The binder covered a surface made mostly of loops on a 2Fe-2S ferredoxin-type domain-containing protein from Actinomycetes. Cysteines and hydrophobic side chains shared this surface with polar and charged groups, some of them on a helical stretch. All structures and binding effects described here were model predictions, and experiments might show something different.

The target sequence was: MPRFRLRRPEPAPAASSEGRFEVELRRSGRTVAVPPGVTVLDAIRARGVEIESMCRSGICGSCQTRVLAGRVEHRDGFLTEEERERFMTPCVSRAPAGERIVLDL

The binder, a nanobody, began as: QVQLVESGGGLVQAGGSLRLSCAASGFTFRIPNMHWYRQAPGKEREWVAAIHAKTGDTHYADSVKGRFTISRDNAKNTVYLQMNSLKPEDTAVYYCNVLALDDDDRPYHYWGQGTQVTVSA

Numbering ran sequentially along each chain, not by an antibody scheme. The binder's framework lay against target Glu52, Met54 and the loop around Cys60, its CDR1 and CDR2 loops met target Phe78, and CDR3 reached target Arg27, Gln64, Arg66, Phe87 and Asp104. Each trial was compared with the parent sequence, the best design so far, and only improvements were carried forward.

The first trial changed binder alanine 50 to arginine, threonine 55 to histidine, histidine 59 to glutamate and leucine 99 to asparagine, which appeared to impair predicted binding greatly. Ala50 had rested against target Cys60, His59 against target Ile59 and Phe78, and Leu99 against target Gln64. New charges may have suited the hydrophobic patch poorly, but no reliable complex emerged to show this.

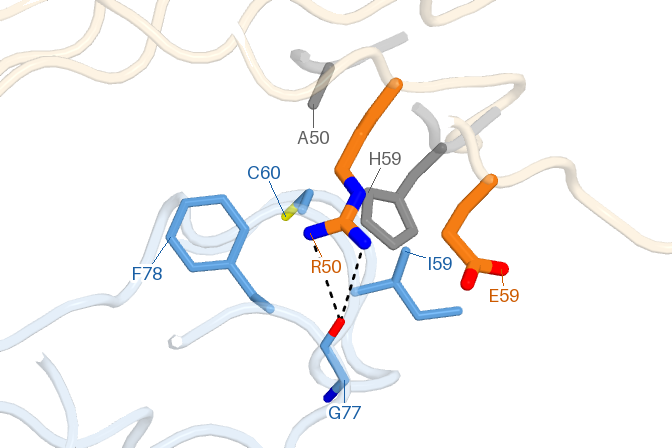
Binder alanine 50 to arginine and histidine 59 to glutamate near target Ile59, Cys60 and Phe78, with old side chains gray, new ones orange and target residues blue. Throughout, dashed lines are the polar contacts of just the one model drawn; the description keeps to bonds found in a majority of the models.

In the binder's aspartate 104 to tyrosine variant, the predicted hold on the target was about the same. Both residues hydrogen-bonded to target Arg66 through their backbone, which probably explained the tolerance.

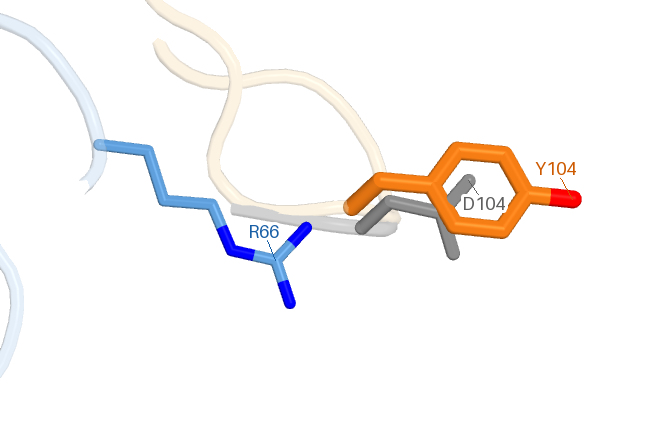
Binder aspartate 104 to tyrosine, with target Arg66.

Carrying arginine 106 to asparagine, the binder was expected to attach less firmly. Arginine had lain against target Arg27 and formed a salt bridge with target Asp104, whereas the short, neutral asparagine only grazed target Arg66 and Asp104. Arginine's contacts apparently outweighed any repulsion from the target's nearby arginines.

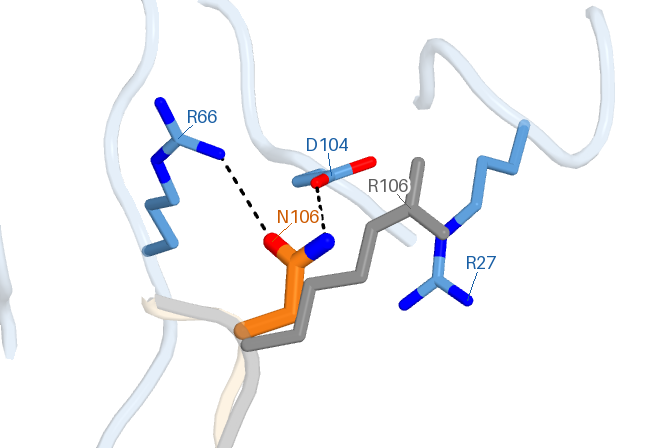
Binder arginine 106 to asparagine, with target Arg27, Arg66 and Asp104.

Changing asparagine 33 to serine appeared to improve predicted binding, and serine entered the parent sequence. It kept the contact with target Phe78, while binder His35 settled against target Ser62 and binder His52 against target Glu83. The smaller side chain may have let its neighbors approach more closely.

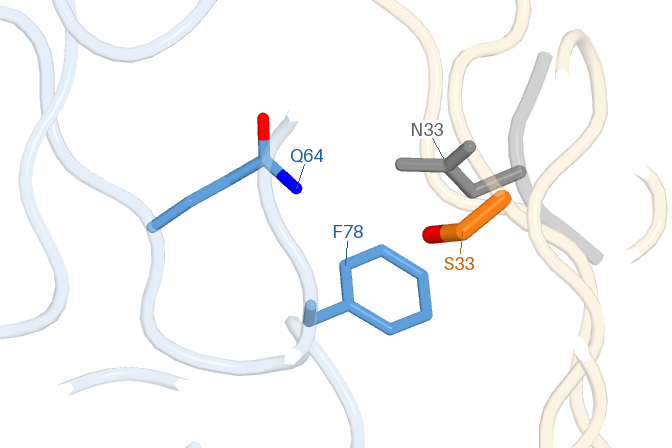
Binder asparagine 33 to serine, with target Gln64 and Phe78.

In the variant combining histidine 59 to phenylalanine, aspartate 104 to serine, aspartate 105 to serine and arginine 106 to histidine, the binder's modelled hold was weaker. The first two positions kept their contacts, but 105 lost its salt bridge to target Arg86, and 106 its bridge to target Asp104. The latter loss echoed the asparagine replacement at 106, though its share here could not be separated.

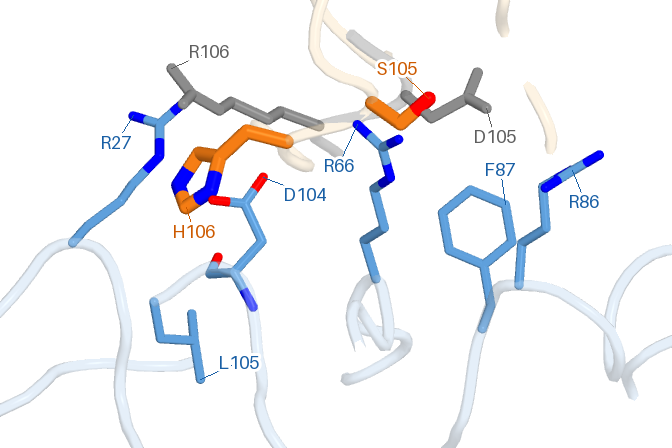
Binder arginine 106 to histidine and aspartate 105 to serine, with target Arg27, Arg86, Phe87 and Asp104.

Carrying lysine 54 to arginine, the binder was predicted to attach about as firmly as before. The salt bridge to target Glu82 dwindled to a marginal contact, suggesting that this pairing contributed little.

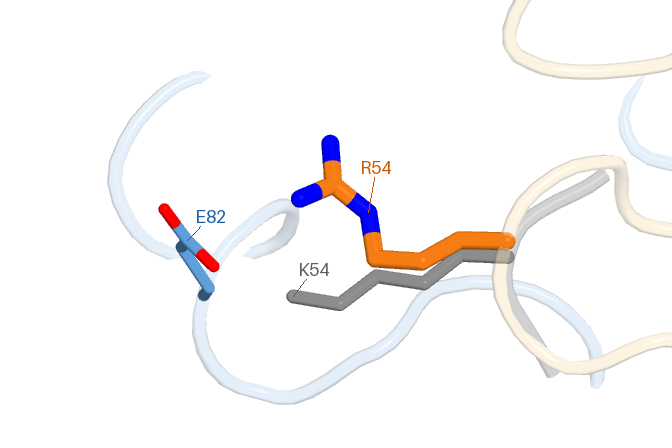
Binder lysine 54 to arginine, with target Glu82.

Together, serine 33 to methionine, histidine 52 to phenylalanine, arginine 106 to asparagine and histidine 109 to serine appeared to impair computed binding severely. The variant could not be placed with confidence. In the parent sequence, His52 had hydrogen-bonded to target Glu83 and His109 to the backbone of target Ser62, so several polar contacts were at risk alongside the salt bridge of binder Arg106.

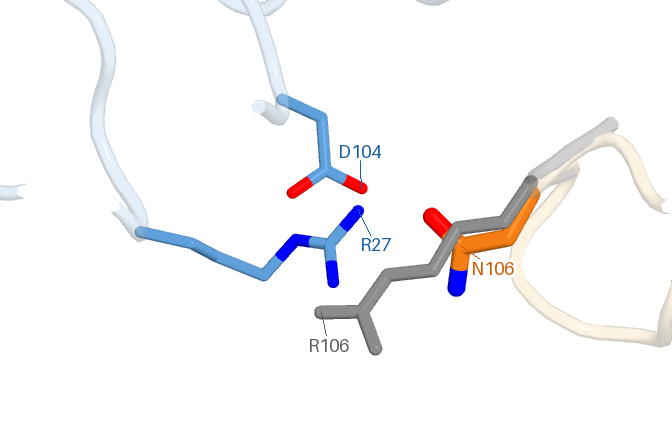
Binder arginine 106 to asparagine, with the variant laid onto the parent sequence's pose beside target Arg27 and Asp104.

In the variant with arginine 30 to serine, histidine 35 to tyrosine, leucine 99 to tyrosine and aspartate 105 to glutamate, the binder's predicted hold was weaker. Tyr35 gained hydrogen bonds to the target backbone at Cys60, Gly61 and Ser62. However, binder Tyr37 lost its bond to target Ser62, and binder Arg106 its close fit against target Asp104. New bonds may have come at the expense of established contacts.

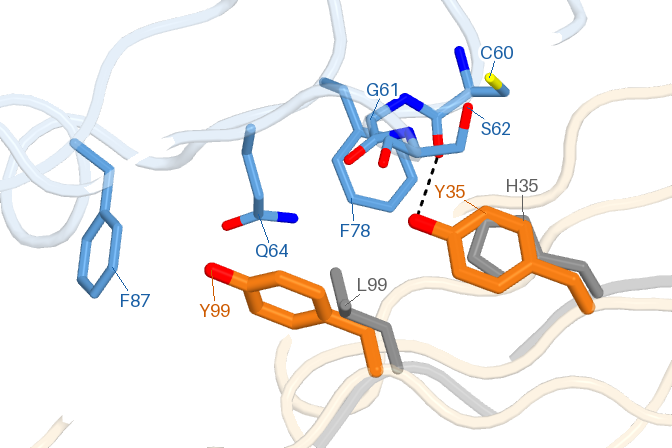
Binder histidine 35 to tyrosine and leucine 99 to tyrosine, with target Cys60, Gly61, Ser62 and Gln64.

Carrying arginine 30 to proline, isoleucine 51 to phenylalanine, leucine 99 to glycine and leucine 101 to valine, the binder was expected to attach far less firmly. Val101 still met target Phe87, but Gly99 had no side chain to lay against target Gln64. Proline and glycine could also have altered the shape or flexibility of their loops.

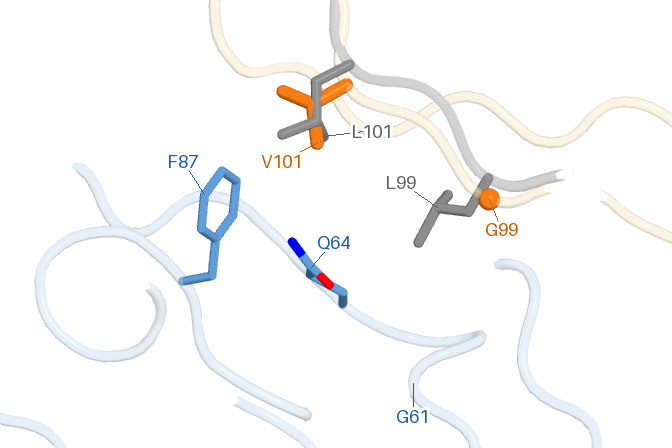
Binder leucine 101 to valine and leucine 99 to glycine, with target Gly61, Gln64 and Phe87.

Changing arginine 30 to tyrosine, histidine 59 to tyrosine, leucine 99 to threonine and leucine 101 to isoleucine appeared to impair modelled binding. Tyr30 hydrogen-bonded to target Glu83 and Tyr59 to the backbone of target Gly77. Yet Thr99 lost touch with target Gln64, and binder Tyr37 again gave up its bond to target Ser62, losses that may have outweighed the gains.

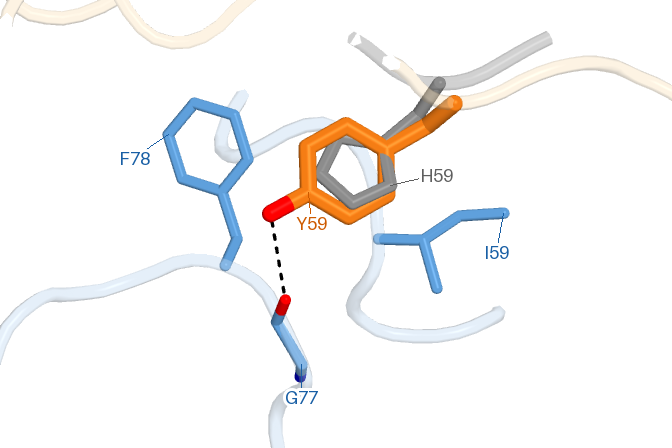
Binder histidine 59 to tyrosine, with target Ile59, Gly77 and Phe78.

In the variant with threonine 55 to arginine, leucine 101 to isoleucine, arginine 106 to tryptophan and proline 107 to tyrosine, the binder's computed hold was much weaker. Tryptophan could not supply a salt bridge to target Asp104, and adjacent aromatic rings may have crowded CDR3, but without a dependable structure the cause remained uncertain.

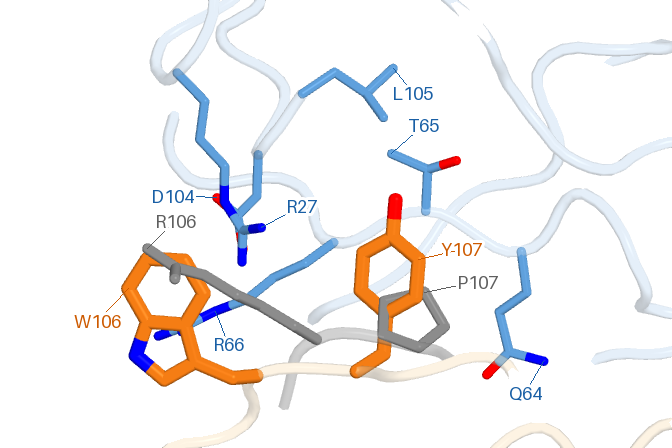
Binder proline 107 to tyrosine and arginine 106 to tryptophan, with target Arg27, Gln64, Arg66 and Asp104.

Carrying arginine 106 to phenylalanine alone, the binder was predicted to attach less firmly. The ring still lay against target Arg27 and Asp104 but offered no salt bridge. Bulk therefore seemed an inadequate substitute for positive charge.

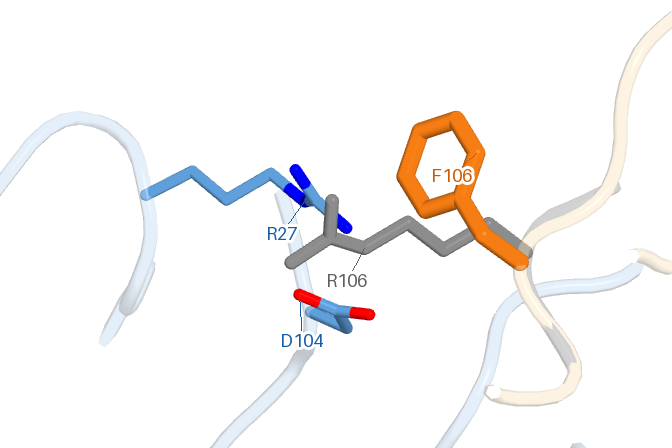
Binder arginine 106 to phenylalanine, with target Arg27 and Asp104.

Serine 33 to arginine appeared to impair predicted binding. Arginine kept the contact with target Phe78, touched target Gly61, hydrogen-bonded to target Gln64 and formed a salt bridge with target Glu83. These gains did not explain the result, although confining a long, charged side chain and stripping away its water may have cost more than they returned.

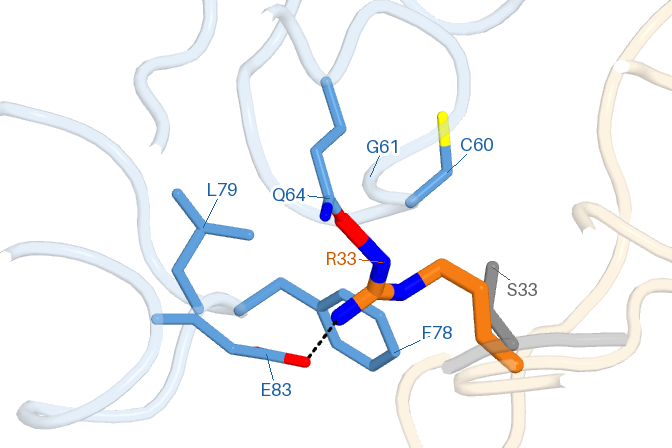
Binder serine 33 to arginine, with target Gly61, Gln64, Phe78 and Glu83.

In the proline 32 to leucine variant, the binder's predicted hold was stronger, and leucine joined the parent sequence. Either residue only brushed target Gln64 and Glu83. Elsewhere, binder Pro107 settled against target Gln64 and Phe87, and binder Asp104 paired with target Arg27, while some other contacts lapsed. The benefit was probably indirect, perhaps an adjustment of the loops once proline's constraint was lifted.

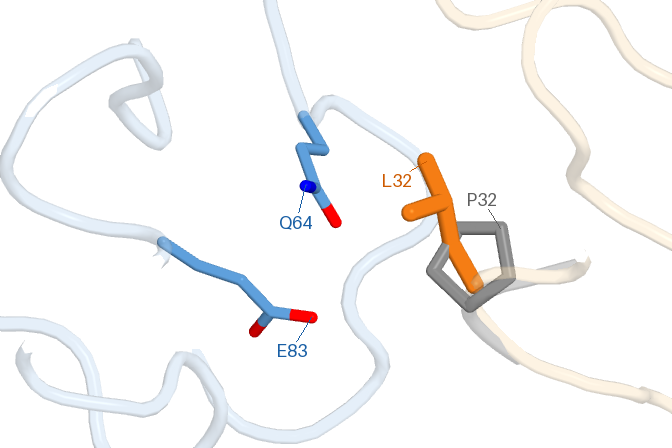
Binder proline 32 to leucine, with target Gln64 and Glu83.

Carrying leucine 32 to methionine, isoleucine 51 to threonine, leucine 101 to tyrosine and arginine 106 to glycine, the binder was expected to attach much less firmly. No trustworthy arrangement was found. Glycine necessarily removed the salt bridge to target Asp104, but the other replacements could also have contributed.

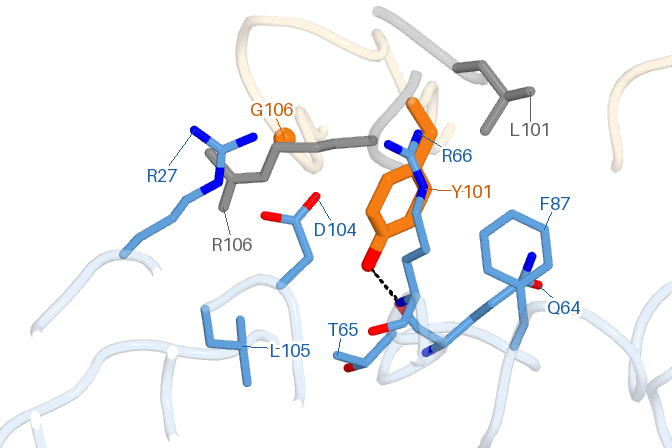
Binder leucine 101 to tyrosine and arginine 106 to glycine, with target Arg27, Phe87 and Asp104.

Changing leucine 32 to asparagine, serine 33 to tyrosine, aspartate 57 to glutamate and aspartate 103 to glutamate appeared to impair modelled binding greatly. Asn32 and Tyr33 both hydrogen-bonded to target Glu83, and Asn32 also to target Gln64. Meanwhile binder Tyr37, Leu99 and Asp104 lost their respective interactions with target Ser62, Gln64 and Arg27. A large residue at 33 may have shifted the fit, though this trial did not isolate it.

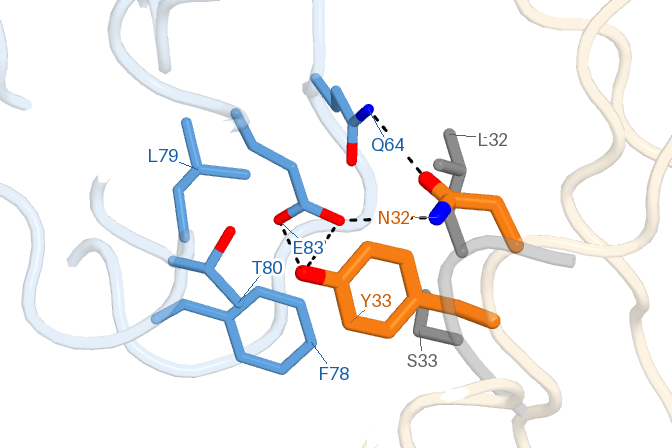
Binder serine 33 to tyrosine and leucine 32 to asparagine, with target Gln64, Phe78 and Glu83.

In the variant with lysine 54 to arginine, aspartate 57 to leucine, aspartate 103 to glutamate and aspartate 104 to tyrosine, the binder's computed hold was stronger, and all four entered the parent sequence. Leu57 lay against target Phe78, where aspartate had made no lasting contact, and binder Ala50 joined it. Positions 54 and 104 gave up salt bridges and Glu103 stayed free, but binder Arg30 paired with target Glu82 and binder His59 bonded to the backbone of target Gly77. Better hydrophobic cover of Phe78 was a plausible cause, although the gain belonged to the whole set.

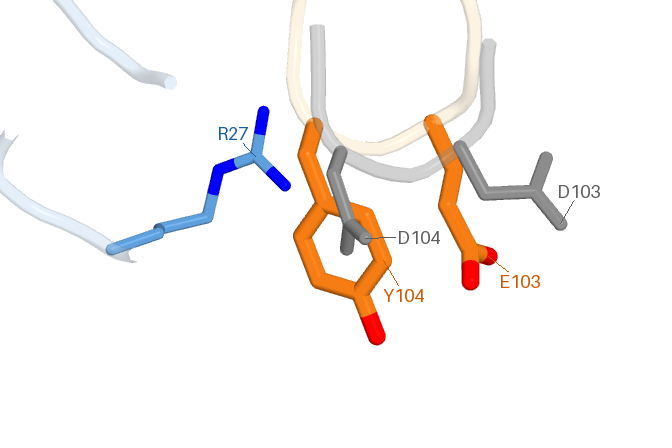
Binder aspartate 104 to tyrosine and aspartate 103 to glutamate, with target Arg27.

Carrying aspartate 105 to tryptophan, the binder was predicted to attach with roughly equal firmness. A salt bridge to target Arg86 gave way to contact with target Arg66, Arg86 and Phe87, apparently an even trade of charge pairing for a broad aromatic surface. The parent sequence kept aspartate.

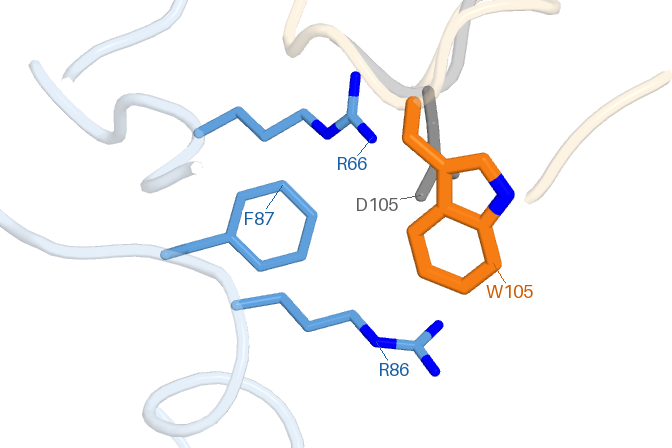
Binder aspartate 105 to tryptophan, with target Arg66, Arg86 and Phe87.

Binder tyrosine 104 to tryptophan appeared to have essentially no effect on predicted binding, and tyrosine stayed. The backbone hydrogen bond to target Arg66 persisted, as it had with aspartate and serine.

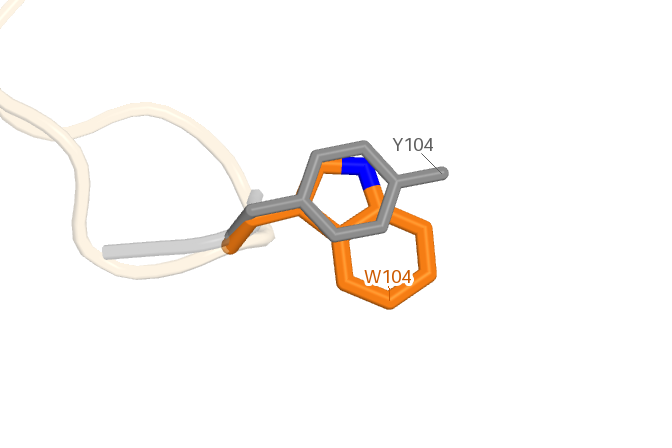
Binder tyrosine 104 to tryptophan, with no target residue close enough to be drawn.

The best design overall differed from the start by Leu32, Ser33, Arg54, Leu57, Glu103 and Tyr104. It was predicted to bind far better, through a confidently modelled interface.

Its sequence was: QVQLVESGGGLVQAGGSLRLSCAASGFTFRILSMHWYRQAPGKEREWVAAIHARTGLTHYADSVKGRFTISRDNAKNTVYLQMNSLKPEDTAVYYCNVLALDEYDRPYHYWGQGTQVTVSA

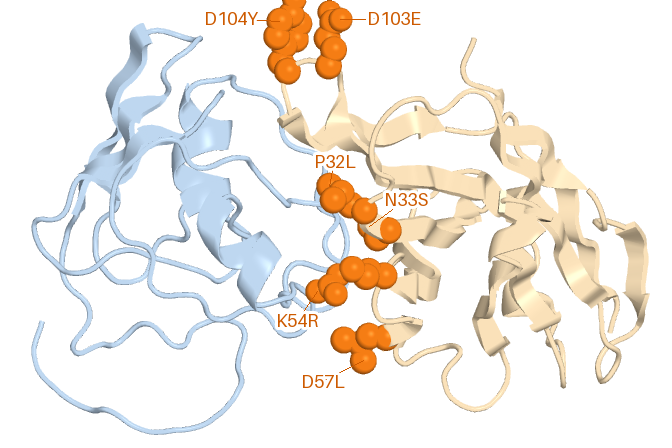
The final complex, with the target pale blue, the binder pale orange and side chains that differed from the start as orange spheres.

The predictions favored a binder that surrounded target Phe78 with a small serine at 33 and with Ala50, His52, Leu57 and His59. They preferred leucine to proline at 32, and arginine at 106 to pair with target Asp104. The favored designs also kept nonpolar Leu99, Leu101 and Pro107 near target Gln64 and Phe87. Binder Trp47 covered the target's cysteine-bearing loop, while binder Tyr37 bonded to target Ser62 and binder Arg45 to target Glu52, although these framework residues were never varied. Binder positions 54, 104 and 105 tolerated the single replacements tried. The predictions argued against bulk at 33, loss of charge at 106 and, less certainly, shortening Leu99 or adding hydrogen bonds at the expense of existing contacts.